Client: The target is a SpoVT-AbrB domain-containing protein from Pseudoalteromonas: MFFKTTVWSSGKPNNITGAGFGIRIPKEIKENIFSEQWGHVLIKTNNHSFKVDITPGFWNKCNELRNPQIGLWLIENKLNHWKSGFPSEVGVEYLGSQDFKLTTI

The starting minibinder is: LRRLIRTLEIIAEIAADIEEIQEYILNRLRARRAAAAPGSAEYRRLEREIREVENILSIIQSIERDLMDEINKLGRMLHALEEAEEANQ

Predicted complex (target, then binder):
């Protein structure tokens, strides 16, 4: 199953290390696909695979996967800058289990 | 409108700084827990401290999310106003 989503950033993202970046998870996807038993998910790109811990706020209101390696992937693909109000978009494919693939669109 | 956006950006920067401090503390606590014997009193104490920091992080992350959502909304509003002004030139 595939969905499009937007890039998230904190108020102070690091465009060298990737810290302060993430991707948003639509509420419907969180409720229907994600499990509260998950401590992490596995994110795959064309070249890398890495664990992303579920943040403490994820299940409260913060529907974002936040991780410096997501940030580095965004920087690599020039998705880490956008006009205010128009965040970059990415594709996400659910691979089953706790696995997701991150793609450009 | 630009002044409000800038004010919210400053607040979001502060929230991000607080989050960074809490993440540093959390990482240190988790390292200490990993070195403590499972089931020991020290291990249980560290688990409680970790939970407290995780709760603080949940709150800070929620504040950041709301701030960034509002900044994006106001940014779209400002963009629409600026386009309308250019169309009238």
């Amino acid at each position: 199953m595939f969905f499009k989503t937007t890039v998230w950033s904190s108020g102070k993202p690091n465009n060298i290390t990737g810290a302060g970046f993430g991707i948003r998870i639509p509420k419907e996807i969180k409720e229907n696909i994600f499990s509260e038993q998950w401590g992490h998910v596995l994110i795959k790109t064309n070249n890398h695979s890495f664990k992303v811990d579920i943040t403490p706020g994820f299940w409260n209101k913060c529907n974002e996967l936040r991780n410096p390696q997501i940030g580095l992937w965004l920087i690599e693909n020039k998705l880490n800058h956008w006009k205010s109000g128009f965040p970059s978009e990415v594709g996400v494919e659910y691979l089953g289990s706790q696995d997701f693939k991150l793609t450009t669109i | 409108l630009r002044r409000l956006i800038r004010t919210l950006e400053i607040i979001a920067e502060i929230a991000a700084d607080i989050e960074e401090i809490q993440e540093y503390i959390l990482n240190r606590l988790r390292a200490r827990r990993a070195a403590a014997a499972p089931g020991s009193a020290e291990y249980r104490r560290l688990e409680r401290e970790i939970r407290e920091v995780e709760n603080i992080l949940s709150i800070i992350q929620s504040i950041e999310r709301d701030l960034m959502d509002e900044i994006n909304k106001l940014g779209r509003m400002l963009h629409a106003l600026e386009e309308a002004e250019e169309a009238n030139q």

Consultant: All structures and binding effects here are model predictions, so experiments could show otherwise.

Client: Is E64T better, worse or equivalent?

Consultant: Worse, by prediction. On the binder's second helix, E64 rests against target W8 and forms a salt bridge with target R66. Threonine, short and neutral, only grazes W8, and the lost charge pairing probably hurts.

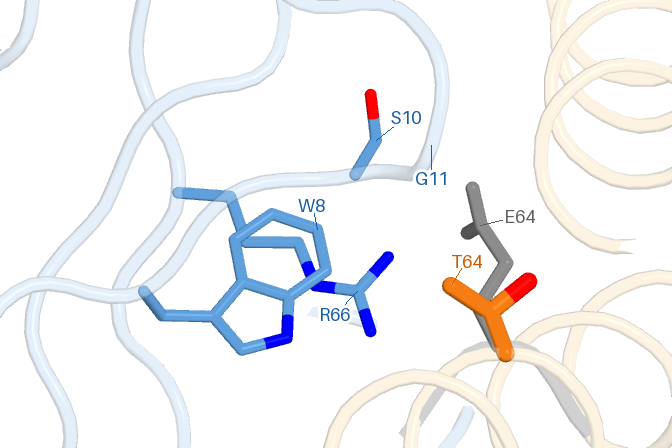
E64T near target W8, S10 and R66, with the old side chain gray, the new one orange and target residues blue. In every panel, a dashed line is a polar contact in that particular model; the description keeps to bonds found in a majority of the models.

Client: What would you expect from A16S?

Consultant: Roughly unchanged binding. A16, on the first helix, touches target K12. Serine adds hydrogen bonds to the target backbone at G11 and K12, but binder Q61 loses one to target R66, perhaps cancelling the gain.

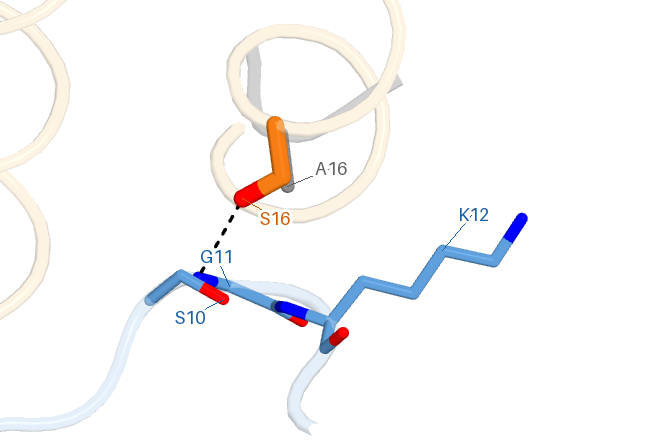
A16S beside target S10, G11 and K12.

Client: Is the Q61E variant a stronger binder?

Consultant: Yes, it is predicted to be stronger, and becomes the current lead. Like glutamine, glutamate hydrogen-bonds to the backbone of target G57 and lies against R66. It adds a hydrogen bond to target T55 and packing with T55, G57 and C62. A negative charge plausibly suits this spot near an arginine.

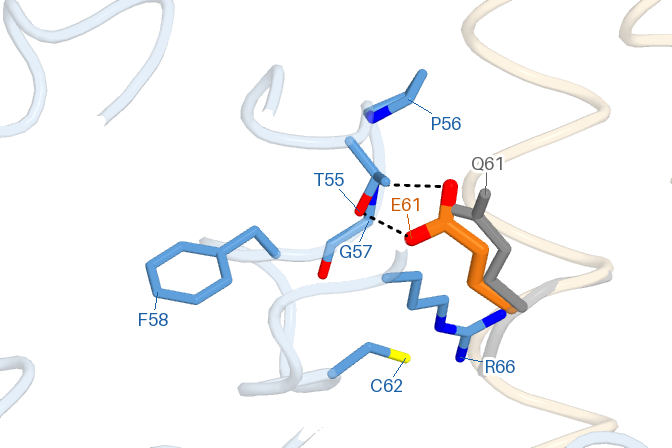
Q61E among target T55, G57, C62 and R66.

Client: What do L57V, E64R and R76Q together do to the complex?

Consultant: They weaken it greatly in the prediction, leaving no reliable binding arrangement. In the current lead, L57 touches target P56, binder E64 pairs with target R66, and R76 meets target G85 and F86. Arginine facing R66 could repel it, but no swap can be singled out.

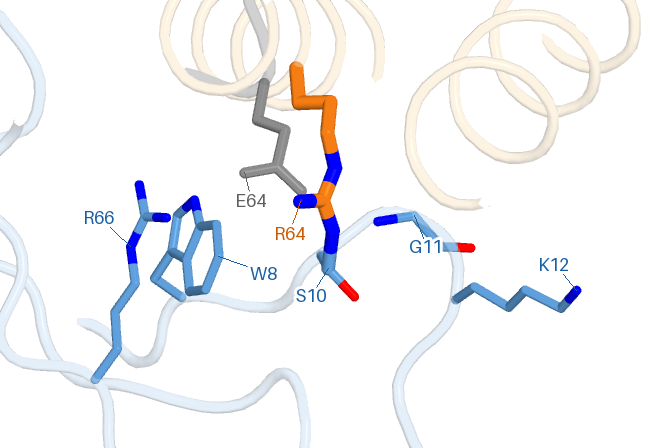
E64R near target W8, S10 and R66.

Client: Can E61D out-bind the current lead?

Consultant: No, its predicted binding falls far short. Aspartate forms a salt bridge with target R66 but loses the hydrogen bonds to T55 and G57, while binder E54 and L57 leave target P56. Charge without glutamate's reach seems insufficient.

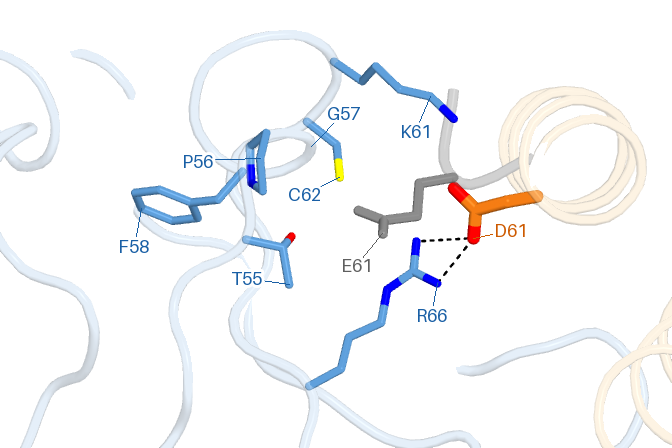
E61D near target T55, G57 and R66.

Client: How does N72A rate?

Consultant: Equivalent in the model. N72 sits against target G85, and alanine only brushes S84 and G85, so that contact appears to contribute little.

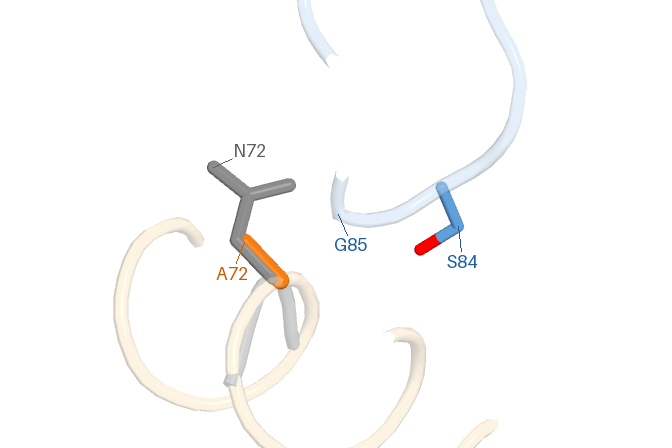
N72A beside target S84 and G85.

Client: What should I expect from M68F?

Consultant: Probably stronger binding, so it joins E61 in the current lead. Methionine, on the second helix, touches target S10. Phenylalanine instead nestles among target W8, S9, R24, W82 and P87, where tryptophans and proline likely welcome an aromatic ring.

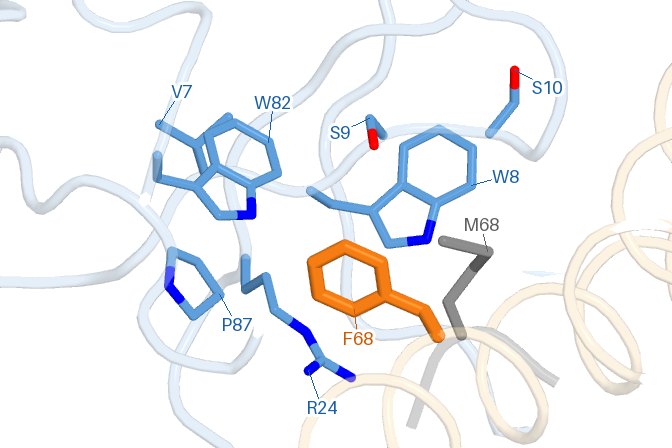
M68F among target W8, S9, R24, W82 and P87.

Client: Does E13I make a stronger binder?

Consultant: No, it is predicted to bind about as well. E13, on the first helix, leans on target K12, whereas isoleucine skims G11 and K12. That contact looks dispensable.

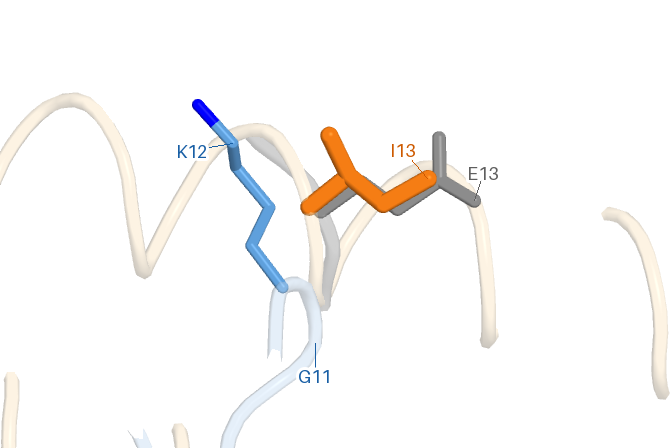
E13I near target G11 and K12.

Client: What does F68L do to the complex's strength?

Consultant: It weakens it sharply, by prediction. Leucine keeps target W8 but loses S9, R24, W82 and P87, and binder E64 and N72 lose packing too. Being hydrophobic is apparently not enough, and shape or reach may matter.

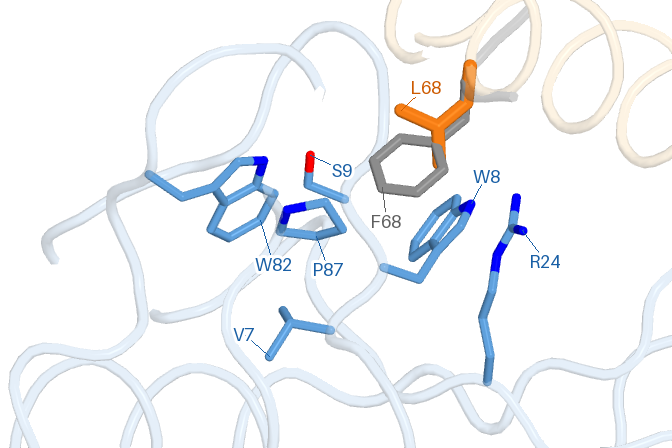
F68L among target W8, R24, W82 and P87.

Client: Can E54D beat the current lead?

Consultant: No, its modelled binding is weaker. Both acids rest on target P56 from the second helix, so the contacts don't explain the drop.

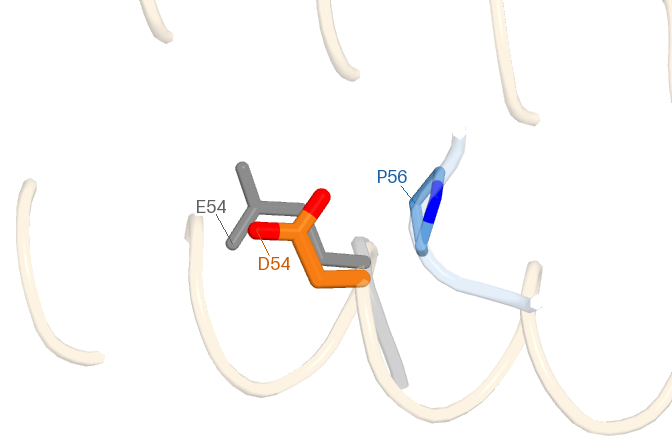
E54D beside target P56.

Client: How would you evaluate L57V, D69Q and R76L together?

Consultant: As a much worse binder, computationally. V57 loses target P56, and Q69 gives up the salt bridge to target R24. L76 still covers target G85 and F86 but cannot make arginine's hydrogen bond to the G85 backbone. Binder E54 also leaves P56, and the blame can't be divided among the swaps.

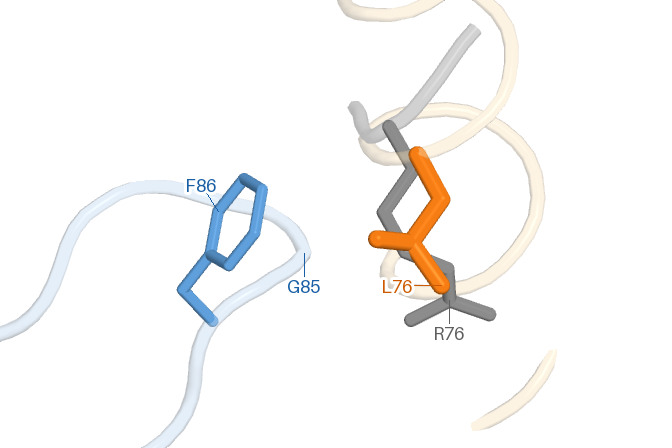
R76L against target G85 and F86.

Client: What would you expect from E61Q, S62D and R76F?

Consultant: Much weaker binding, likely. Q61 retains only target R66, losing the hydrogen bonds to T55 and G57. D62 sits closer against target K61 than serine does, while F76 keeps target F86 but loses G85. The contacts with target P56 go too. Reversing Q61E probably contributes, though this variant doesn't isolate it.

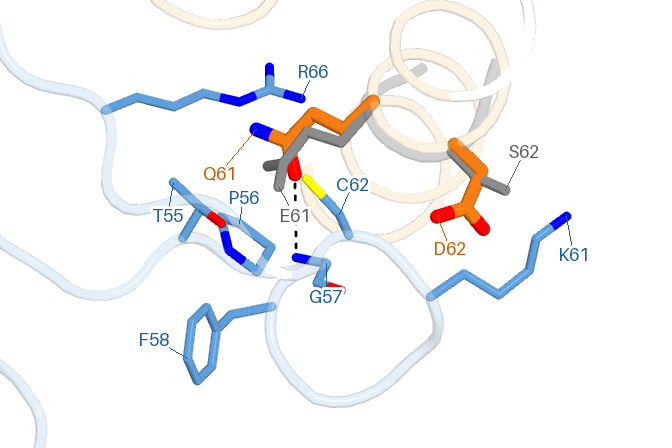
E61Q and S62D near target T55, G57, K61 and R66.

Client: Is the E19M variant stronger?

Consultant: No, predicted binding is about the same. Methionine gives up E19's salt bridge from the first helix to target R66, so this pairing seems optional.

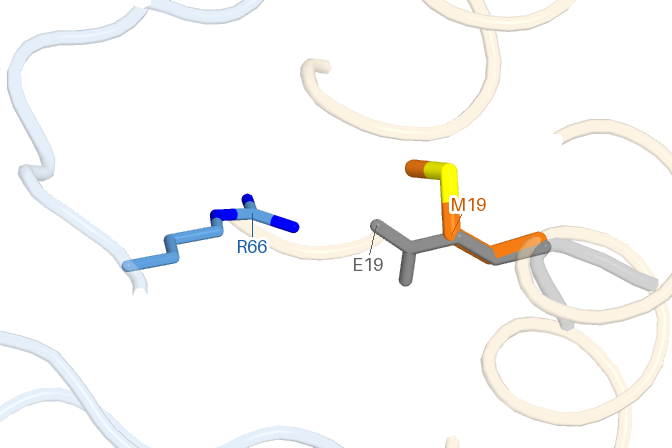
E19M near target R66.

Client: What do E13I, E20M and G75W do to the complex?

Consultant: They strengthen it in the model, and all enter the current lead. I13 loosens contact with target K12, and M20 grazes K12 where glutamate has no lasting contact. W75 lays a broad ring against target S84, which glycine scarcely reaches, although binder N72 loses a hydrogen bond to target G85. E13I alone is neutral, so tryptophan's packing is a plausible but unproven source of the gain.

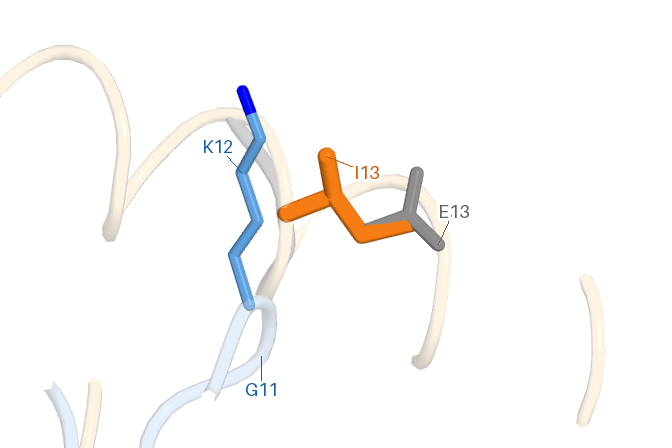
E13I beside target G11 and K12.

Client: Can A12K, A16V and R76Q together out-bind the current lead?

Consultant: No, they are predicted to fall short. Binder K12 reaches further than alanine, hydrogen-bonding to the backbone of target S9, and V16 extends its packing from target K12 to S10 and G11. Q76 preserves arginine's contacts with target G85 and F86. The richer contacts leave the decline unexplained.

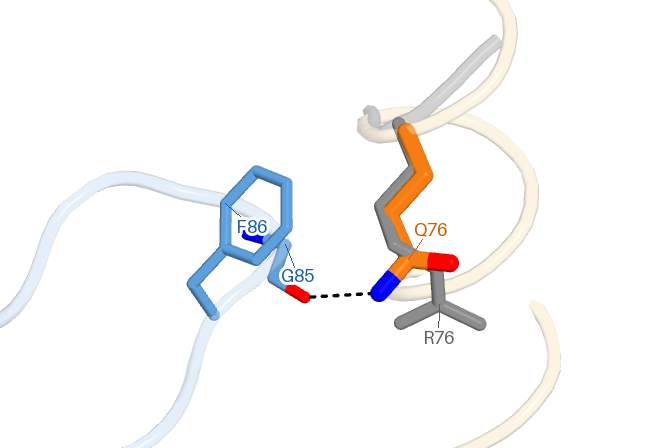
R76Q beside target G85 and F86.

Client: Is D17E with F68M and D69Y better, worse or equivalent?

Consultant: Equivalent, as predicted. E17 keeps the salt bridge to target K12. M68 retreats from the tryptophans to target S10, Y69 loses the salt bridge to target R24, and binder I13 settles against target K12. Given phenylalanine's earlier advantage, something may compensate, but the contacts don't establish what.

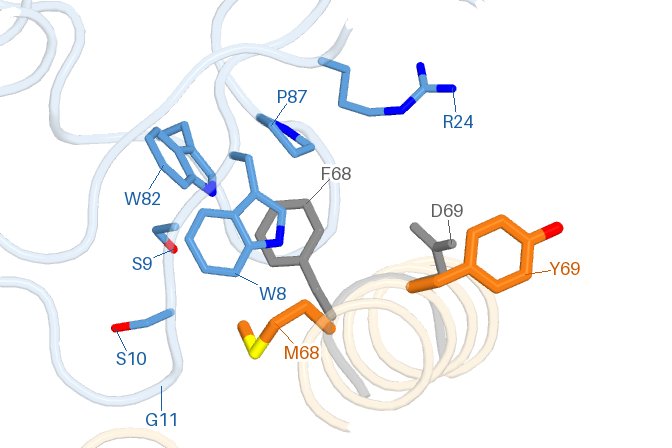
F68M and D69Y near target W8, S10, R24 and W82.

Client: What would you expect from E64V?

Consultant: Far weaker binding, probably, with no dependable placement on the target. Valine cannot replace glutamate's salt bridge to target R66. As with threonine, a short, uncharged, branched side chain seems ill suited here.

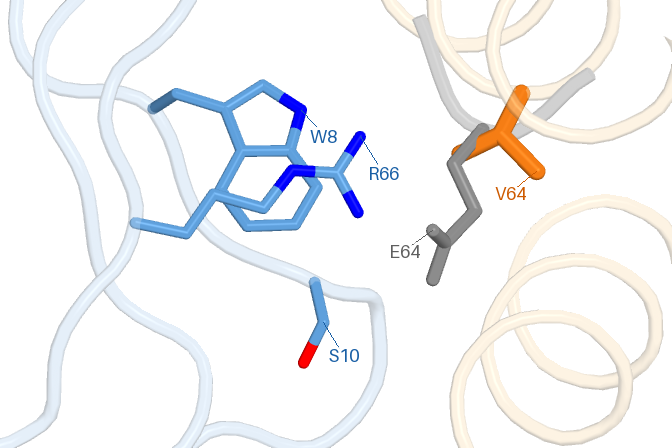
E64V near target W8, S10 and R66.

Client: Which design is best overall?

Consultant: The one carrying E13I, E20M, Q61E, M68F and G75W. It is predicted to bind far better than the start, with a confidently modelled interface.

Its sequence is: LRRLIRTLEIIAIIAADIEMIQEYILNRLRARRAAAAPGSAEYRRLEREIREVENILSIIESIERDLFDEINKLWRMLHALEEAEEANQ

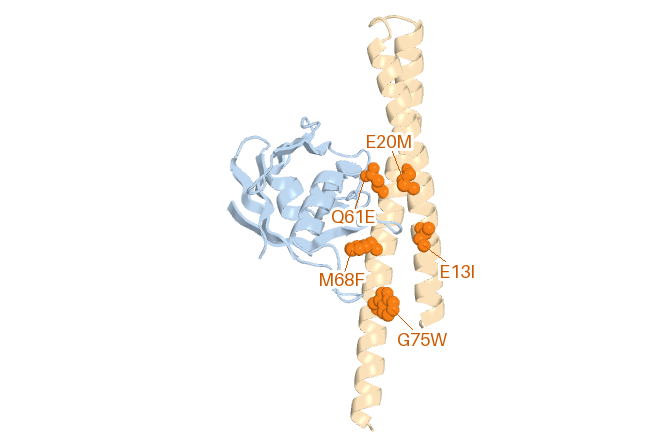
The final complex, with the target pale blue, the binder pale orange and side chains that differ from the start as orange spheres.

Client: What does this target want from a binder?

Consultant: The predictions favor an interface carried by the second helix. They favor glutamate at 61 to reach target T55 and G57, glutamate at 64 to pair with target R66, and phenylalanine at 68 against target W8, W82 and P87. Glutamate also beats aspartate at 54, beside target P56.

Evidence for W75 and M20, and for keeping L57 and R76, comes only from combined swaps. Binder positions 13, 16, 19 and 72 tolerate the single swaps tried. The predictions argue against shortening the acids at 54 or 61, removing the negative charge at 64, or putting leucine at 68, and extra contacts alone don't ensure a better design.